Shaping a minibinder for a Nocardioides DUF4259 protein

The target is a DUF4259 domain-containing protein from Nocardioides, and the sequence used here may be just one domain of it.

Target sequence: MSVWGTGAFENDEAAAWCDELDDHADPGDFAVRTLRTGDTPGRVVAAASWLAAGVPGVAEPVDGPSTPPITPDAETADAAVEALGAVLTDEPWFGQWADPAERAAARAYVRSVIETWETTIG

The starting design, a 70-residue minibinder: HLPNFETEEEREAAKKAAKKRGGQAKRALDKAIAQNEAENGPGVLTPEFVAEVESLLPEILAAWIIIHLN

Predicted starting complex, target first:
């Protein structure tokens, strides 16, 4: 697995996910399925971040999929928080960043996406 | 030379394909920049890095042309 930054789309898993999303006939369904199947951490973070960009007031990522964000379903927030919570416990995922400051930034990014989704619930 | 689209459906499909190819090239470019800076330091232009950038920029430009001409 290659990582080149701490953002949602700065890794090979997320880049491949973006290509799959951009080819999918129903991109919203594909993204939600990524969250619900317990997919790999890079794919989960990519899906949760792309879906979050459909929430009013959340910026669209410049390095994400080319498919425009969609308004997420009411149940998406719970799925995203649950899936992202599992990512936070995946120590091998965060071990890809050798620098402790980068590991902390990668964790903080995931927490920021959780906070975004939790705001939609509250 | 400008693309010639027969229907609105063909035009929208071409724009979607161009957006996808442009996005792929942009992500590959961002990755290449980050890797070059990590290996060689900021602002260093190795022949390998320059060659990779030169392979990606035409895709980004072609995507921009299709998107903005339609």
């Amino acid at each position: 697995m290659s990582v080149w930054g701490t953002g949602a789309f700065e890794n090979d898993e997320a880049a491949a996910w973006c290509d799959e999303l951009d080819d999918h006939a129903d991109p919203g369904d594909f993204a939600v399925r990524t969250l619900r199947t317990g997919d790999t951490p890079g794919r989960v973070v990519a899906a949760a971040s792309w879906l979050a960009a459909g929430v009013p007031g959340v910026a669209e990522p410049v390095d994400g999929p080319s498919t425009p964000p969609i308004t997420p379903d009411a149940e998406t927030a719970d799925a995203a928080v649950e899936a992202l919570g599992a990512v936070l416990t995946d120590e091998p995922w965060f071990g890809q960043w050798a620098d402790p400051a980068e590991r902390a930034a990668a964790r903080a990014y995931v927490r920021s996406v959780i906070e975004t989704w939790e705001t939609t619930i509250g | 030379h400008l693309p010639n689209f027969e229907t609105e459906e063909e035009r929208e499909a071409a724009k979607k394909a161009a957006k996808k190819r442009g996005g792929q090239a942009k992500r590959a470019l961002d990755k290449a920049i980050a890797q070059n800076e990590a290996e060689n330091g900021p602002g260093v232009l190795t022949p390998e890095f320059v060659a990779e950038v030169e392979s990606l920029l035409p895709e980004i430009l072609a995507a921009w042309i299709i998107i903005h001409l339609n």

The site on the target spans helix residues D12, A15, C18, D19, D22 and D23, and loop residues M1, S2, W4, F9 and V62 through S66. All structures and binding outcomes here are predictions, with no experimental measurements behind them.

Each variant is made from, and compared with, the best design so far, called the parent. Mutations are always in the binder, and the residues they contact are always the target's.

Q: The starting design has no reliably modelled position on the target, so no contacts can be assigned. What do D30N and E37I in its first helix, with A62E in its second, do to target engagement?

A: Engagement is probably stronger, and this variant becomes the parent. N30 hydrogen-bonds to target D63, while I37 and E62 make no lasting contact. Removing a negative charge near D63 plausibly helps, though the three mutations share the credit.

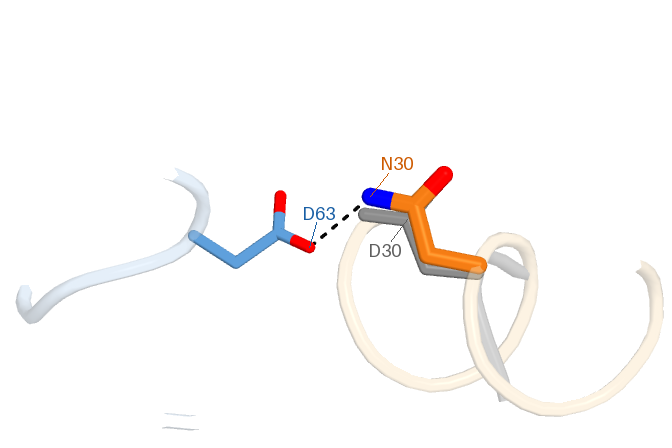
D30N near target D63, with the old side chain gray, the new one orange and target residues blue. Here and below, any dashes link polar atoms that lie close in one sampled model; the text follows the consensus of the predictions, so the two can differ.

Q: Binder K19 makes a backbone hydrogen bond with S66, Q24 lies against D19 and hydrogen-bonds to it, and A34 rests on W4. Is binding lost with K19S, Q24Y and A34L?

A: Predicted binding declines, and the binder docks differently. S19 only grazes M1, V3 and W4, and L34 sits on D19. Y24 lies against W4, E10 and D63, hydrogen-bonding to both acids. The larger side chains may not fit the original arrangement.

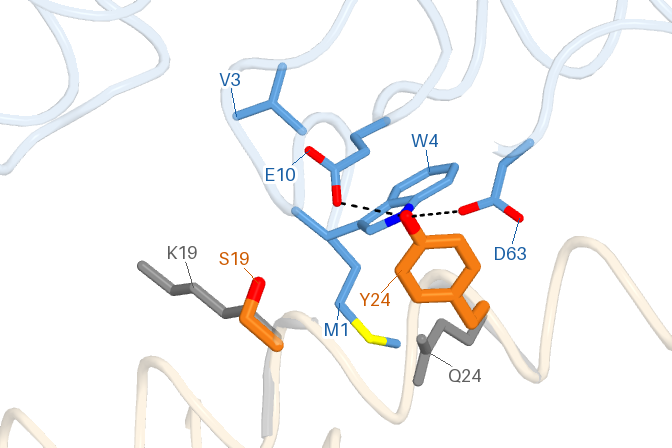
Q24Y and K19S with target M1, V3, W4, E10 and D63, the old binder overlaid on the new pose.

Q: Besides K19's bond to S66, the parent has N30 bonded to D63, and K31 lying on W4 and salt-bridging to D12. Would a K19Y, N30G, K31E variant bind better or worse?

A: Far worse, by prediction, with no dependable docking. K31E puts an acid where a base paired with D12, so repulsion is a likely contributor. Glycine also removes N30's bonding group and may loosen the helix.

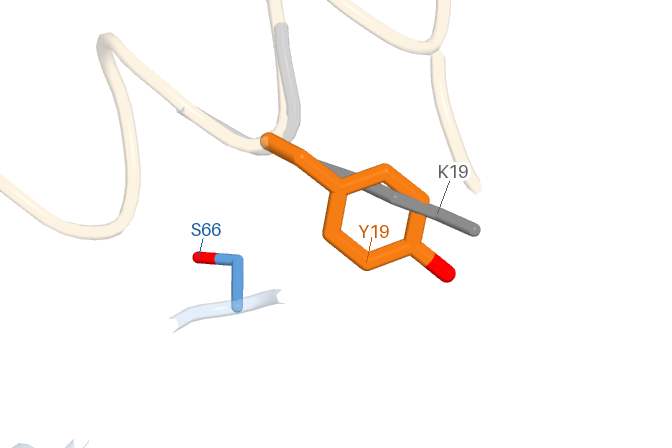
K19Y near target S66, overlaid on the parent's pose.

Q: Binder K20 touches D22 and salt-bridges to D23. R27 lies against A15, C18 and D63, salt-bridges to D19 and hydrogen-bonds to the G64 backbone. Predict the consequence of K20E and R27D.

A: Engagement is probably much weaker, and the model cannot place the binder with confidence. Both mutations turn a positive charge negative opposite target aspartates, presumably replacing attraction with repulsion.

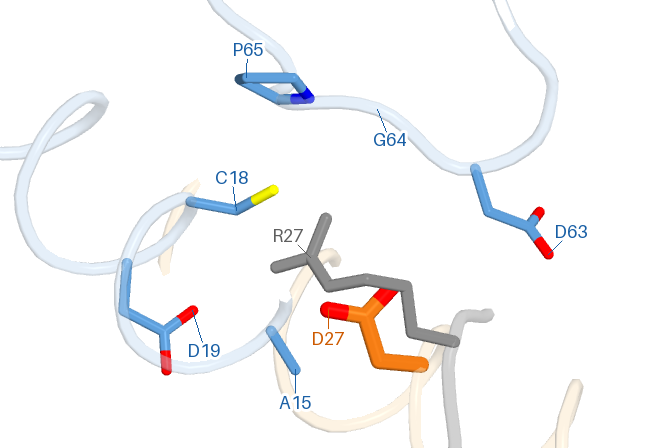
R27D with target A15, C18, D19, D63, G64 and P65, overlaid on the parent's pose.

Q: Binder G23 just brushes S66, between K20 and R27 with their salt bridges to D23 and D19. Is binding lost with K20F, G23Q and R27K?

A: Yes, predicted binding falls sharply and no clear pose remains. Phenylalanine cannot form K20's salt bridge. Lysine keeps R27's charge but lacks the broad guanidinium group that can bond to several partners at once. Either could explain the loss, and G23Q cannot be judged separately here.

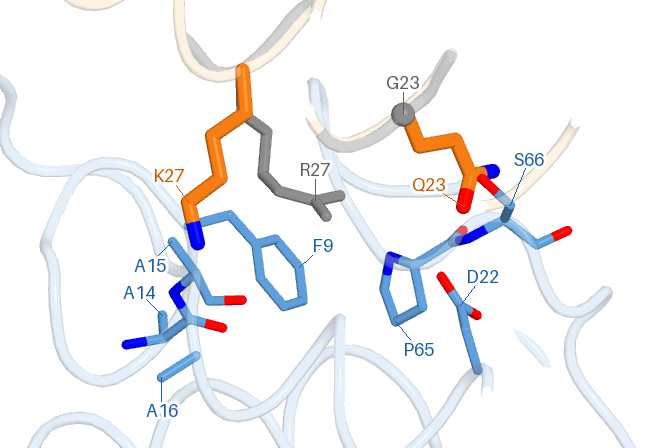
R27K and G23Q with target F9, A14, A15, A16, D22, P65 and S66, overlaid on the parent's pose.

Q: Binder Q24 bonds to D19, N30 bonds to D63, and Q35 skims S2. Is a Q24H, N30R, Q35S variant worth ordering over the parent?

A: No, it is predicted to bind far worse, and its placement is uncertain. Histidine may miss Q24's hydrogen bond, or arginine may be too long at position 30. Adding positive charge near an aspartate is evidently not enough in this combination.

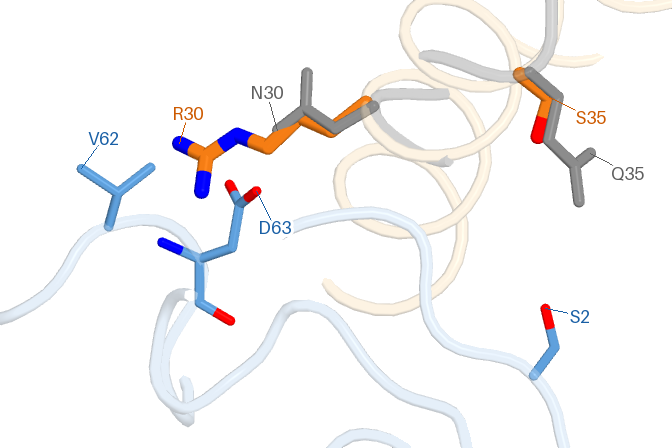
N30R and Q35S with target S2, V62 and D63, overlaid on the parent's pose.

Q: Binder R27 and K31 pair with D19 and D12, and both K31 and A34 touch W4. How do R27Q, K31Q and A34S affect engagement?

A: It is probably much weaker, with no trustworthy pose. Glutamine can hydrogen-bond but cannot form either salt bridge, suggesting that polarity alone is insufficient. Serine also makes a nonpolar contact with W4 more polar.

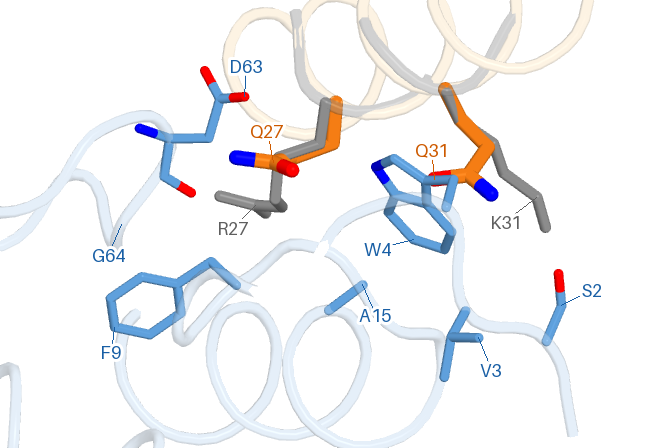
R27Q and K31Q with target S2, V3, W4, F9, A15, D63 and G64, overlaid on the parent's pose.

Q: Binder G23 and Q35 make only glancing contact, with S66 and S2 respectively. Is binding lost with G23Q and Q35E?

A: No, predicted binding improves greatly, and this is the new parent. Q23 hydrogen-bonds to the G64 backbone and lies against S66, while E35 rests on M1. K19's bond to S66 disappears. Glutamine probably reaches a loop that glycine could not and may steady the helix, though Q35E may contribute too. The earlier loss involving G23Q now points toward K20F or R27K.

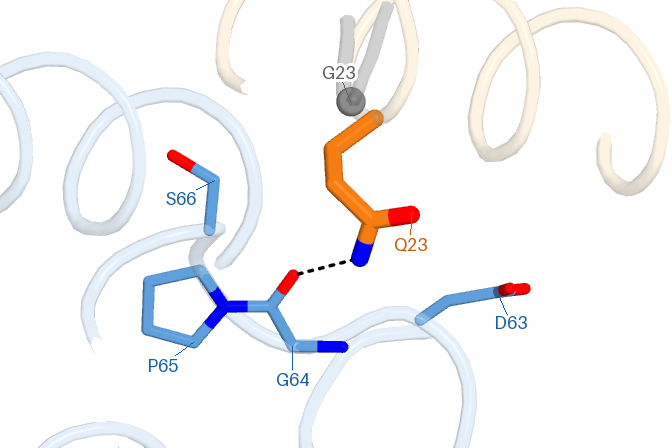
G23Q with target D63, G64, P65 and S66.

Q: Binder K20 now touches D19 and D22 and pairs with D23. K26 pairs with D63, and K31 still meets W4 and D12. Would K20Y, K26R and K31I make it bind better or worse?

A: Much worse, the prediction says, and the docking becomes unreliable. K26R keeps its charge, so the salt bridges forfeited at positions 20 and 31 are the likelier cause.

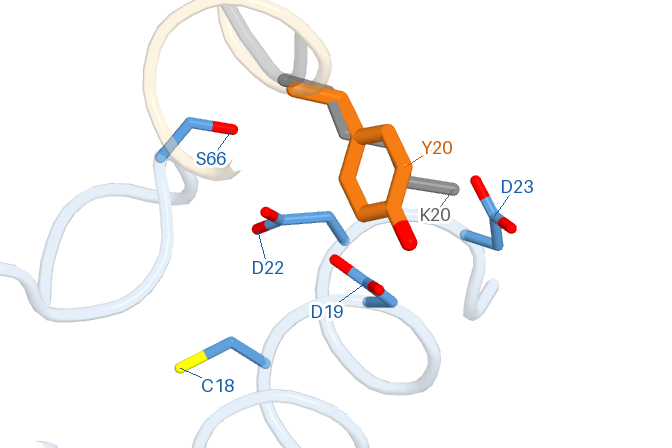
K20Y with target C18, D19, D22, D23 and S66, overlaid on the parent's pose.

Q: Binder R27 keeps its earlier contacts and now bonds to the backbones of both D63 and G64. K31 pairs with D12 and flanks W4 along with A34. Predict the effect of R27H, K31L and A34L.

A: Expect far weaker engagement, without a settled pose. Histidine is shorter than arginine and mostly neutral, so it probably cannot link the target's helix and loop. Leucine cannot pair with D12 from position 31, and may crowd W4 at 34.

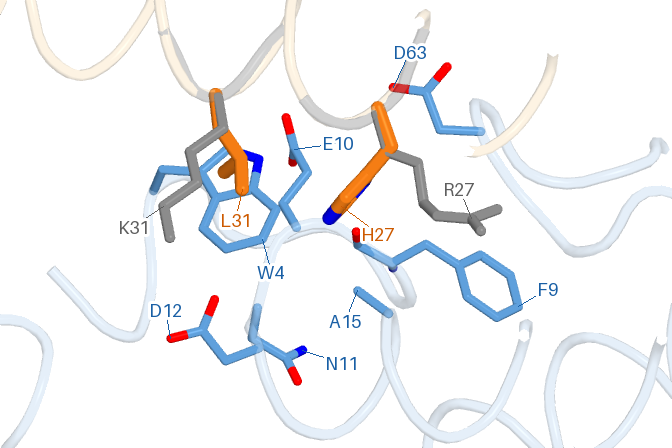
R27H and K31L with target W4, F9, E10, N11, D12, A15 and D63, overlaid on the parent's pose.

Q: Binder Q23 contacts G64 and S66, N30 bonds to D63, and L61 in the second helix has no persistent partner. Is binding lost with Q23G, N30D and L61V?

A: Yes, predicted binding drops steeply, leaving no credible pose. Two mutations restore starting residues, removing the side chain that reaches G64 and returning an acid near D63. Both plausibly hurt, and L61V might also disturb the binder's fold.

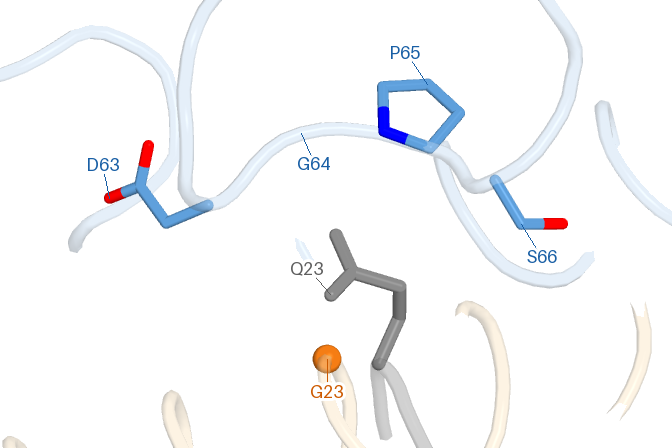
Q23G with target D63, G64, P65 and S66.

Q: Binder Q24 hydrogen-bonds to D19, while K31 lies along W4 and pairs with D12. Should I order a Q24L, K31M variant in place of the parent?

A: No, modelled binding is far worse and the binder finds no definite position. Methionine roughly matches lysine's shape without its charge, and leucine cannot replace glutamine's hydrogen bond. Nonpolar bulk seems a poor partner for these aspartates.

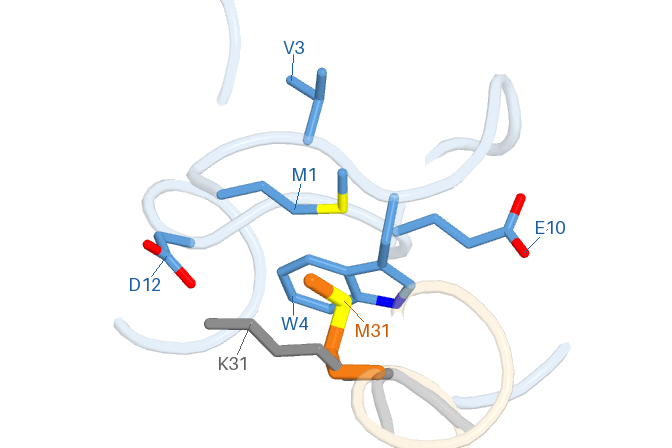
K31M with target M1, V3, W4, E10 and D12, overlaid on the parent's pose.

Q: Binder E35 rests on M1, Q24 bonds to D19, and K31 meets W4 and D12. What follows for engagement from Q24M, K31L and E35R?

A: Probably a large loss, and the pose is again in doubt. The polar links to D19 and D12 are removed as before, which could suffice. A new positive charge at position 35 does not rescue the variant.

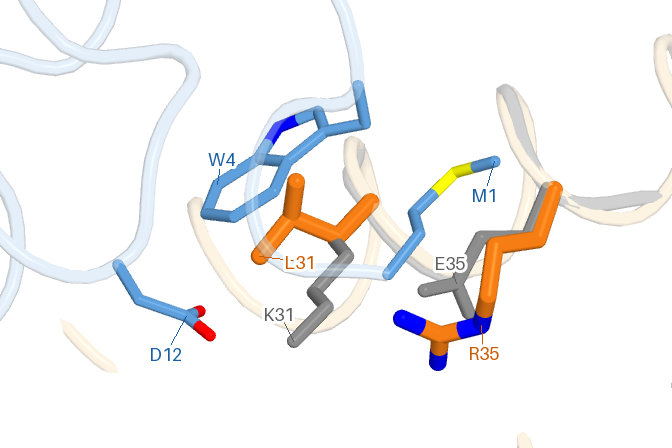
K31L and E35R with target M1, W4 and D12, overlaid on the parent's pose.

Q: Binder K31 contacts W4 and D12, whereas V53 and E54 in the second helix have no steady partners. Is binding lost with K31R, V53A and E54A?

A: No, predicted binding improves, and all three mutations pass into the new parent. R31 keeps the W4 contact and D12 salt bridge, and adds a hydrogen bond to the M1 backbone. Neither alanine holds on to the target. Arginine's extra bond is the most visible explanation, but the alanines could help indirectly.

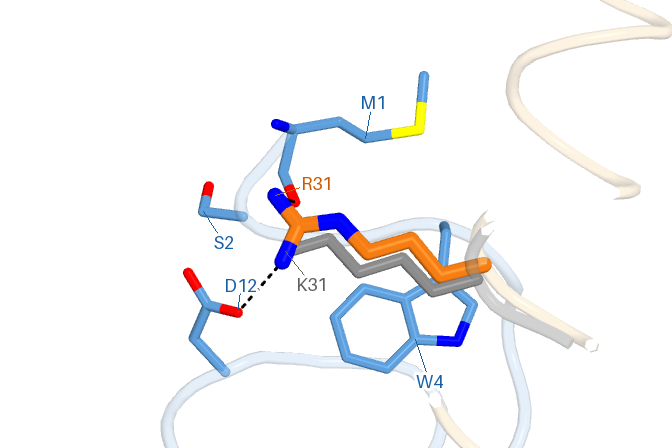
K31R with target M1, S2, W4 and D12.

Q: Binder R31 engages M1, W4 and D12, and E35 touches M1. Would R31I with E35Y bind better or worse than the parent?

A: Far worse, as modelled, with no secure docking. Isoleucine can make neither the salt bridge nor the side-chain hydrogen bond, a likely cause that fits the other losses at position 31. Tyrosine's own effect is unclear.

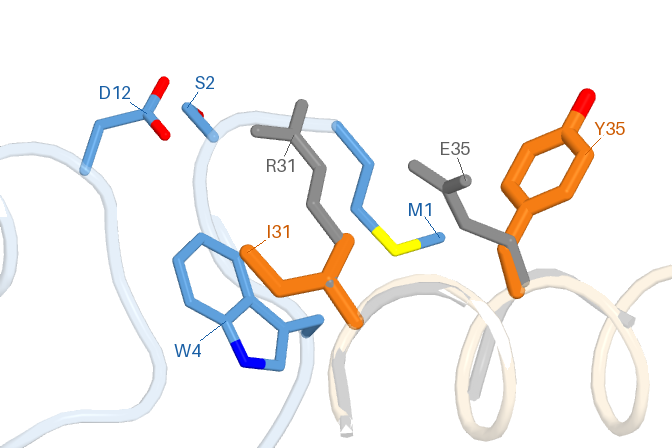
R31I and E35Y with target M1, S2, W4 and D12, overlaid on the parent's pose.

Q: Binder Q23 now bonds to the backbones of V62 and G64 and lies against S66, while L61 has no regular target contact. Predict the consequence of Q23N and L61V.

A: Engagement is probably much weaker, and no convincing pose emerges. Asparagine has the same amide on a chain one carbon shorter, so it may fall short of the loop. However, L61V accompanies both losses of Q23, so an effect on the binder's fold cannot be excluded.

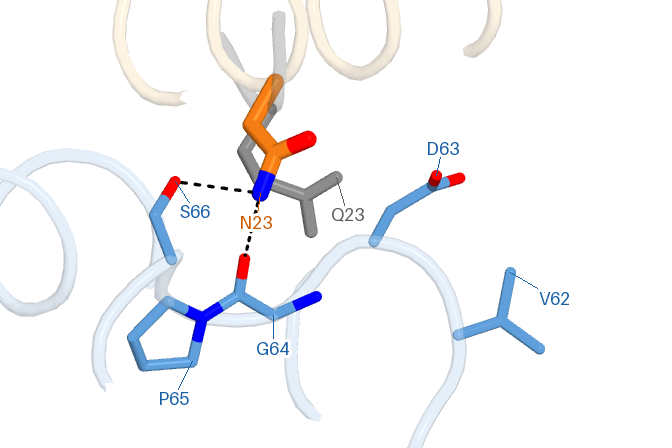
Q23N with target V62, D63, G64, P65 and S66.

The best design overall carries G23Q, D30N, K31R, Q35E, E37I, V53A, E54A and A62E. Its predicted binding is far better than the starting design's, and its interface is modelled with confidence.

Final sequence: HLPNFETEEEREAAKKAAKKRGQQAKRALNRAIAENIAENGPGVLTPEFVAEAASLLPEILEAWIIIHLN

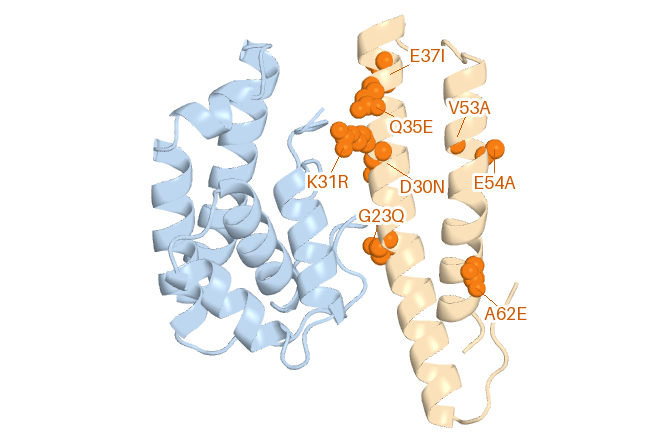
The final complex, with the target pale blue, the binder pale orange and side chains that differ from the start as orange spheres.

What does this target want? The predictions favor a binder whose first helix lines up positive charges with the target's aspartates: K20 with D23, R27 with D19, and R31 with D12. Both arginines also reach target backbone, R27 at D63 and G64 and R31 at M1, while lying against A15 and C18 or W4, respectively. Glutamine suits position 23, bonding to the backbone of V62 and G64, and position 24, bonding to D19. Small A34 fits against W4, and E35 rests on M1. Neutral N30 appears in every improved design, although its D63 bond is not among the final contacts.

The predictions disfavor acidic or uncharged residues at 20, 27 and 31, lysine or histidine in place of R27, shorter side chains at 23, and bulky or nonpolar replacements at 24 and 34. Because every variant combines mutations, these preferences are inferred from patterns rather than established one residue at a time.